Client: The target is the molybdopterin synthase sulfur carrier subunit from Chloroflexota.

Target sequence: MSSRRSIDDRGGHALRITVRLFASYREKAKTNQIVLDLSEGASVKTLVDDICAAYPHLTSNPDSLVVAINQEYQDHTFPLNDGDEAALIPPVSGGTK

Starting binder: SPLKKLMEEIVEKMIDNAIRQLYKILKMKAGGKKAKKAKRAAIKEGLKALKALGDLLEEIKAQ

This is the structural model for those sequences.
Amino acid sequence: MSSRRSIDDRGGHALRITVRLFASYREKAKTNQIVLDLSEGASVKTLVDDICAAYPHLTSNPDSLVVAINQEYQDHTFPLNDGDEAALIPPVSGGTK
Amino acid sequence: SPLKKLMEEIVEKMIDNAIRQLYKILKMKAGGKKAKKAKRAAIKEGLKALKALGDLLEEIKAQ
């Protein structure tokens, strides 16, 4: 009973998204992976907003953040499904300030 | 361990290179339907490579 409850505890959110971080994003966040719980109907934009709220210094330009969903590049309007895997691809040069 | 740190450094450099190649592909102009499809496929392959390298780095760090 208790192990199933802790596995399924999403705080009332409908979607659970795994977010992979590489290179400078991995370094800034001090982790390679984040698990986000999002509301039904959430998009990539929602995911970006939540990540940037939790990690304010991850990027200086959230609107241009490159996101892959299930290993395919998607724009910020793309709708998310429960269990989707996201990857945040940091900029090549200069990085963020 | 010095060997583990070296392996991590090598894979981290491979990750950086994969990201650079992915951005090169993202910046390519694709004017036609065939070119757009080829670009999307190349991005997908680049993302698959990046995921595999990230998984490898995690495997090394877990040792």
């Amino acid at each position: 009973m208790s192990s199933r409850r802790s596995i399924d505890d999403r705080g009332g959110h409908a979607l659970r998204i795994t977010v992979r971080l590489f290179a400078s994003y991995r370094e800034k966040a001090k982790t390679n992976q984040i698990v986000l719980d999002l509301s039904e109907g959430a998009s990539v934009k929602t995911l970006v907003d939540d990540i940037c709220a939790a990690y304010p210094h991850l990027t200086s330009n959230p609107d241009s953040l490159v996101v892959a969903i299930n290993q395919e590049y998607q724009d910020h309007t793309f709708p998310l499904n429960d269990g989707d895997e996201a990857a945040l691809i940091p900029p090549v040069s200069g990085g963020t300030k | 361990s010095p060997l583990k740190k070296l392996m991590e450094e090598i894979v981290e450099k491979m990750i950086d290179n994969a990201i650079r190649q992915l951005y090169k592909i993202l910046k390519m102009k694709a004017g036609g339907k065939k070119a757009k499809k080829a670009k999307r496929a190349a991005i997908k392959e680049g993302l698959k490579a990046l995921k595999a390298l990230g998984d490898l780095l995690e495997e090394i760090k877990a040792q």

Consultant: All structures and effects on binding discussed here are computed predictions, not measurements.

Client: The starting binder is our reference. Its L47, on helix 2, rests against the target's A68, Q71 and E72. True or false: L47F would boost affinity.

Consultant: False; predicted affinity drops sharply. The ring keeps target A68 and Q71, leaves E72 and reaches Y73 and I89. Phenylalanine is hydrophobic like leucine, but its broad, rigid shape may fit poorly here.

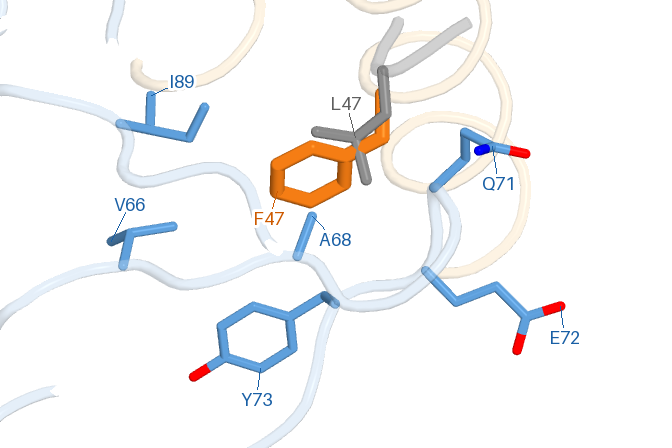
L47F, with the old side chain gray, the new one orange, and target V66, A68, Q71, E72, Y73 and I89 blue. The close-ups each come from a single predicted structure, whose polar contacts are dashed; the discussion ignores those that don't recur across predictions.

Client: Binder K44, on helix 2, forms a salt bridge with target E72. Is the binder worse after K44H?

Consultant: No, it is predicted to bind about the same. Histidine hydrogen-bonds to target E72 and the backbone of Q71, which may make up for the lost bridge. The reference keeps K44.

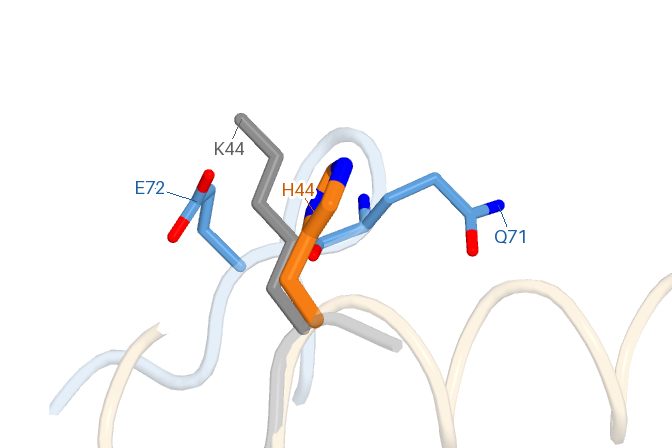
K44H beside target Q71 and E72.

Client: L47Q puts an amide where the binder's leucine meets target A68, Q71 and E72. Claim: this variant and the reference bind about equally. True or false?

Consultant: False; the variant is predicted to bind far worse. It cannot be placed reliably on the target, so its contacts are unknown. Sheltering a polar amide from water may be costly here.

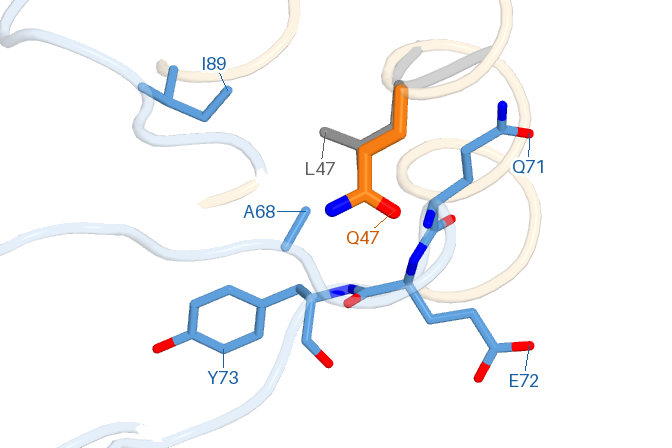
L47Q overlaid on the reference pose, with target A68, Q71, E72, Y73 and I89.

Client: Binder D55, on helix 2, has a salt bridge to target R20. Does D55Q show enhanced affinity over the reference?

Consultant: No, computed affinity is diminished. The neutral glutamine finds no lasting partner. Binder K51 gains a salt bridge with target E85, but that apparently does not replace the pairing with the arginine.

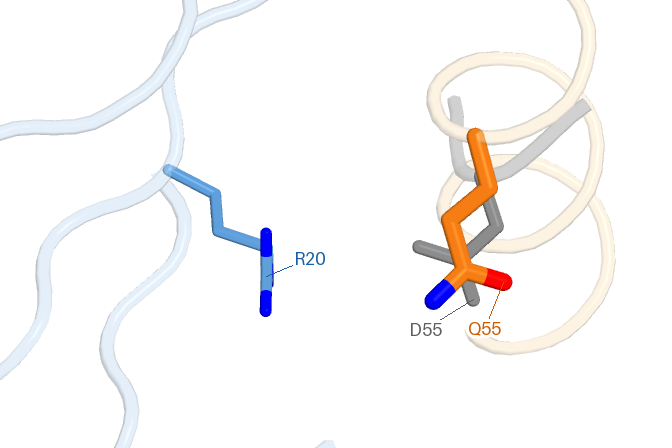
D55Q beside target R20.

Client: L47A trims the binder's side chain against target A68, Q71 and E72 to a methyl group. True or false: this would boost affinity.

Consultant: False; modelled affinity falls steeply, and no dependable bound arrangement emerges. Alanine is probably too small to fill the space leucine occupies.

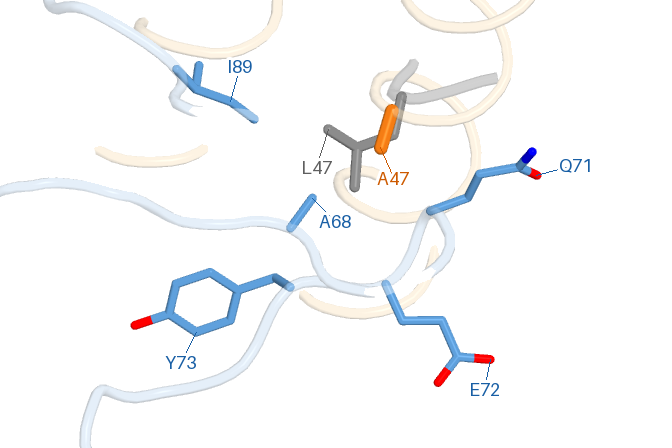
L47A with target A68, Q71, E72, Y73 and I89.

Client: D55Y replaces the binder's salt bridge partner for target R20 with an aromatic ring. Does it bind worse than the reference?

Consultant: Yes, it is predicted to bind worse. Tyrosine lies against target R20, while binder K51 moves clear of that arginine and pairs with target E85. Touching the arginine seems to be worth less than forming a salt bridge with it.

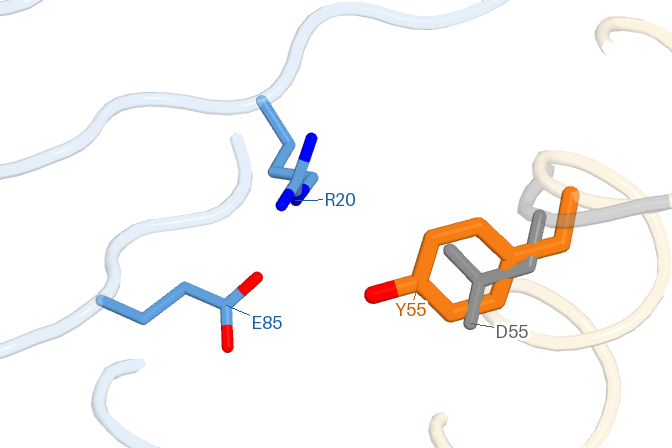
D55Y with target R20 and E85.

Client: L47T puts threonine in place of the binder leucine touching target A68, Q71 and E72. Claim: variant and reference bind about equally.

Consultant: False; the variant's computed binding is far weaker. Of those target residues, threonine retains only Q71. A short, partly polar side chain likely covers too little of this patch.

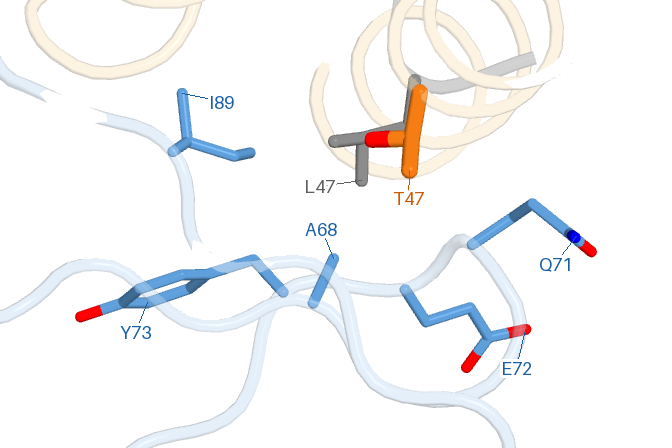
L47T with target A68, Q71, E72, Y73 and I89.

Client: Binder E58, late in helix 2, forms a salt bridge with target R26 and both touches and hydrogen-bonds to N32. Does E58H enhance affinity?

Consultant: No, predicted affinity is diminished. Histidine makes no persistent contact with the target. Being mostly uncharged, it is presumably a poor substitute for a carboxylate beside arginine.

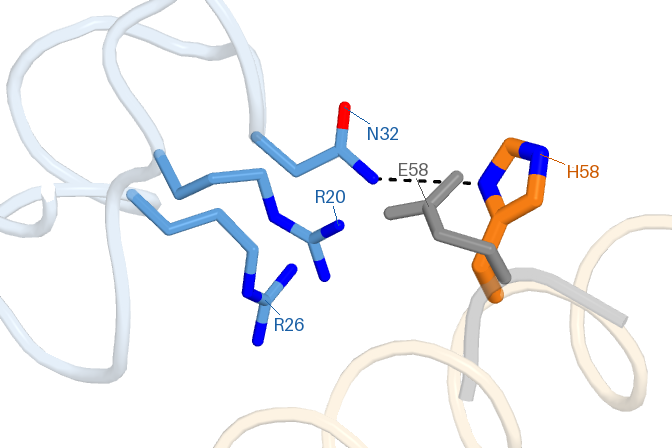
E58H with target R20, R26 and N32.

Client: On helix 1, binder D16 only grazes target A23. True or false: D16F would boost affinity.

Consultant: False; expected affinity goes down a long way, and the variant has no trustworthy position on the target. The aspartate's slight contact does not explain so large a loss.

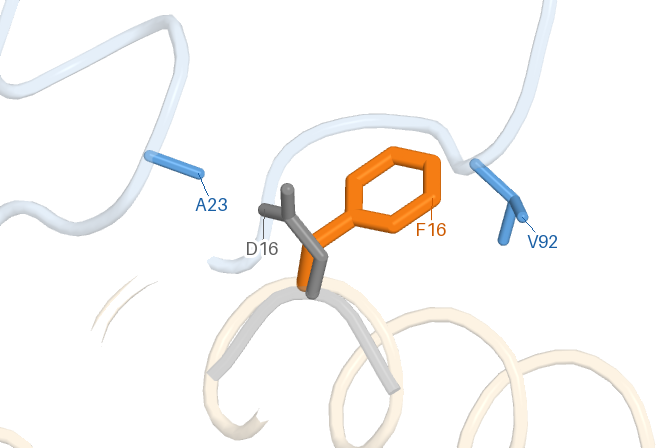
D16F overlaid on the reference pose, with target A23 and V92.

Client: L47I moves the branch point of the binder side chain that meets target A68, Q71 and E72. Is the binder worse for it?

Consultant: No, it is predicted to bind better, and this variant becomes the reference. Isoleucine keeps the same neighbours, while binder K44 and K48 now rest on target Q71 and binder K51 pairs with target E85. Given the other variants here, the site seems to need leucine's size and hydrophobicity, and the altered branching may seat helix 2 better.

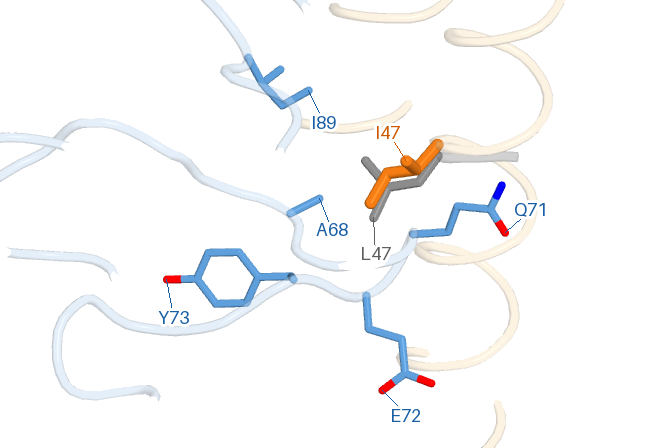
L47I with target A68, Q71, E72, Y73 and I89.

Client: With I47 carried forward, consider binder L50, on helix 2 against target F22. Claim: L50Y and the reference bind about equally.

Consultant: False; the variant is modelled as binding far worse. Tyrosine keeps target F22, adds I89 and P90, and hydrogen-bonds to the backbone of L88. Those gains do not account for the loss, though the larger ring may strain the fit.

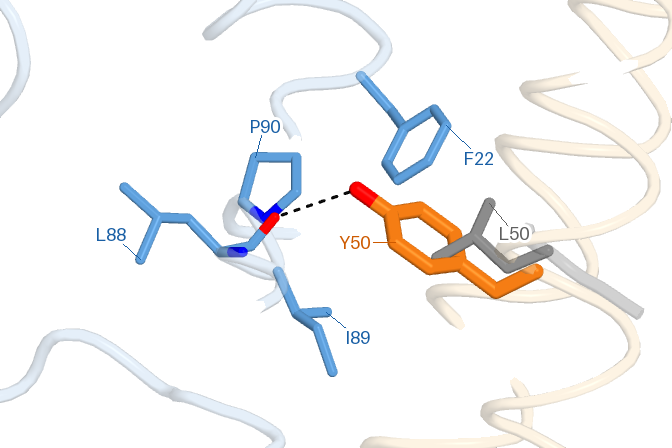
L50Y with target F22, L88, I89 and P90.

Client: Binder L57, on helix 2, just brushes target R26. Does L57F show enhanced affinity?

Consultant: No, predicted affinity is comparable. The ring settles against target R26, and binder I19 picks up target V92, but binder E12 comes near the similarly charged target E27. These effects may cancel. The reference keeps L57.

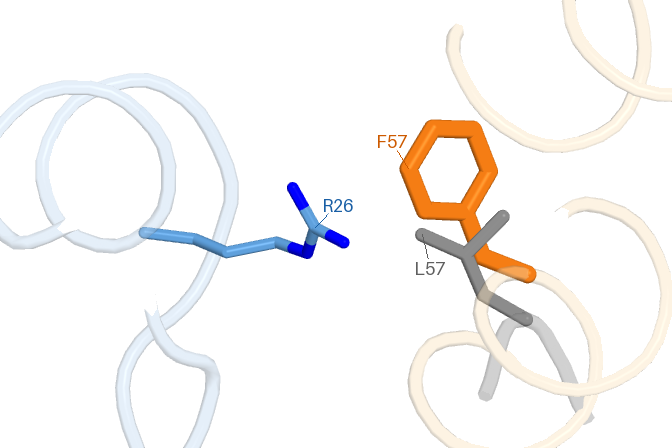
L57F beside target R26.

Client: L50T shortens the binder side chain resting on target F22. True or false: it would boost affinity.

Consultant: False; computed affinity is much lower. Threonine still touches target F22, but contacts shift elsewhere: for instance, binder L26 gains target V66, while binder Y23 loses a hydrogen bond to the backbone of target P90. A smaller, more polar residue probably covers the aromatic ring less well.

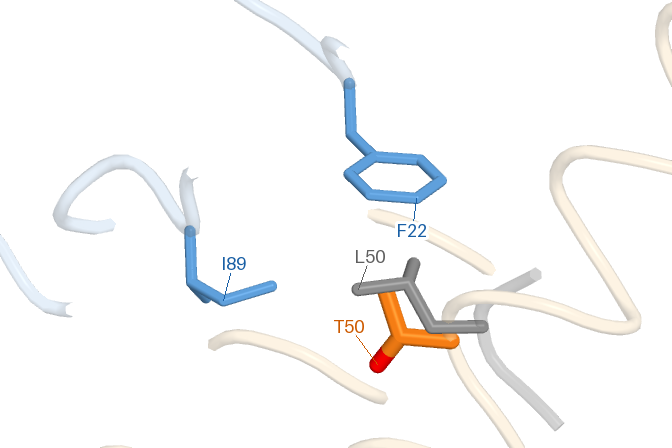
L50T with target F22 and I89.

Client: L50S swaps that same binder leucine, beside target F22, for serine. Is this a worse binder than the reference?

Consultant: Yes, far worse by prediction, with a placement too uncertain to read contacts from. Together with tyrosine and threonine, this suggests the position needs a medium-sized, fully nonpolar side chain.

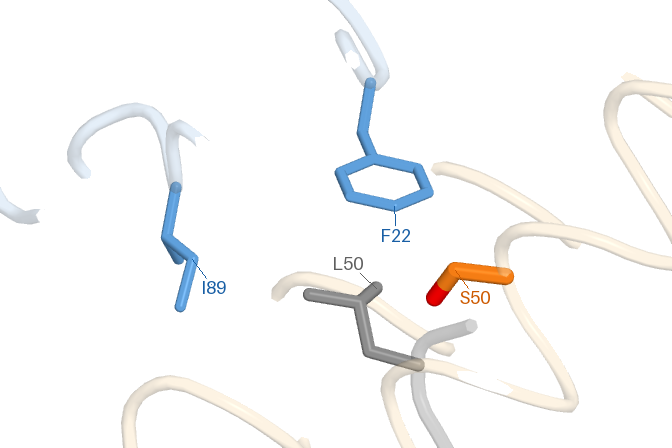
L50S with target F22 and I89.

Client: D55E keeps the charge of the binder aspartate paired with target R20 and adds a methylene. Claim: variant and reference bind about equally.

Consultant: False; the variant is expected to bind worse. Glutamate holds no stable target contact, and binder I19 loses touch with target I89. Charge alone appears insufficient: aspartate's shorter reach may be what positions the carboxylate for the bridge.

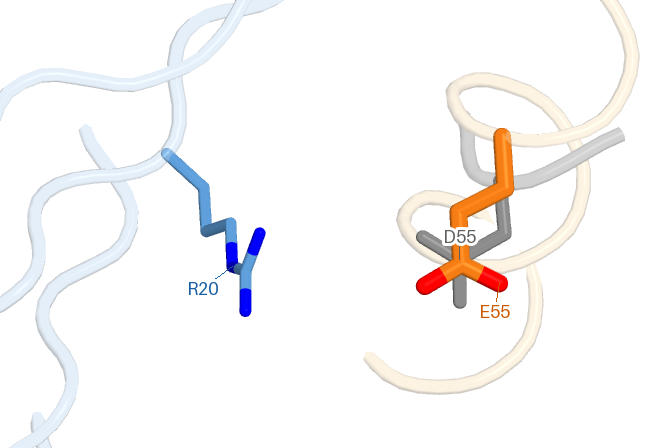
D55E beside target R20.

Client: Binder K51, on helix 2, has a salt bridge with target E85 and sits near the positive target R20. Does K51L enhance affinity?

Consultant: Yes, predicted affinity is enhanced, and L51 joins I47 in the reference. Leucine lies against target R20 and Q71, and its backbone hydrogen-bonds to that arginine. Removing the repulsion and adding nonpolar contact plausibly outweigh the lost salt bridge.

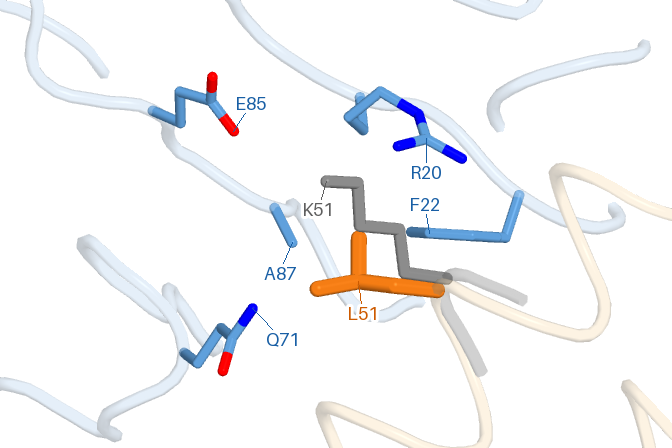
K51L with target R20, F22, Q71, E85 and A87.

Client: Binder L22, on helix 1, leans on target I89. True or false: L22I would boost affinity.

Consultant: True, modelled affinity goes up, and the change is kept. Isoleucine itself only skims target I89, but binder Y23 regains the contact with I89 that it loses with K51L. The benefit may therefore be indirect, with the new shape letting its neighbour settle.

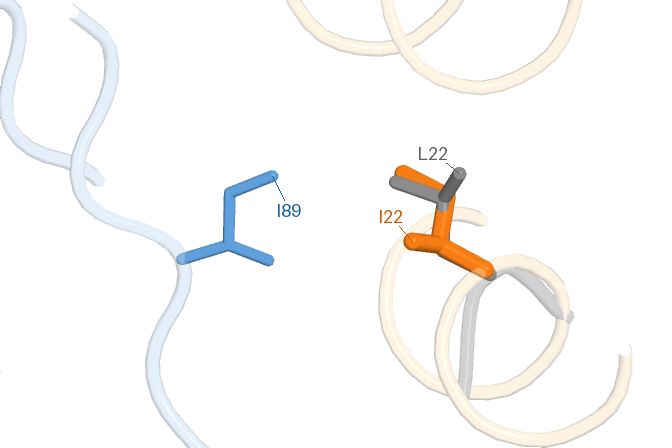
L22I beside target I89.

Client: Which design ranks best overall?

Consultant: The one combining L22I, L47I and K51L, which has a confidently modelled interface and is predicted to bind far better than the starting binder.

Final binder: SPLKKLMEEIVEKMIDNAIRQIYKILKMKAGGKKAKKAKRAAIKEGIKALLALGDLLEEIKAQ

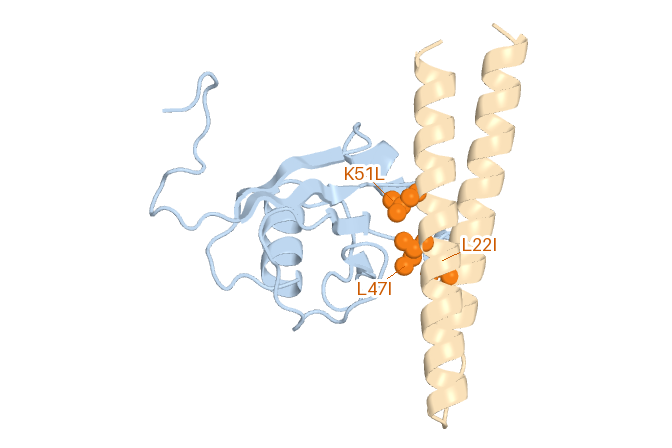
The final complex, with the target pale blue, the binder pale orange and the side chains that differ from the start as orange spheres.

Client: What does this target want from a binder?

Consultant: The predictions favor two helices presenting a closely fitted nonpolar surface. On binder helix 1, I19 covers target I89, P90 and V92, and L26 meets target V66 and Y73. Binder Y23 lies along target V66 and I89 through P91, hydrogen-bonding to the I89 backbone. No variant changes these binder residues, so their importance is inferred from contacts. Beside them, isoleucine is preferred to leucine at 22.

On binder helix 2, the predictions favor medium aliphatic side chains: isoleucine at 47 against target A68, Q71 and I89, leucine at 50 against target F22 and I89, and leucine over lysine at 51, beside target R20. Around these, binder D55 pairs with target R20 and binder E58 with target R26. Binder position 44 accepts lysine or histidine facing target E72, and 57 accepts leucine or phenylalanine.

They argue most strongly against aromatic, small or polar residues at binder positions 47 and 50, and against phenylalanine at 16. They also disfavor giving up the salt bridges at binder 55 and 58, even when 55 keeps its charge as glutamate.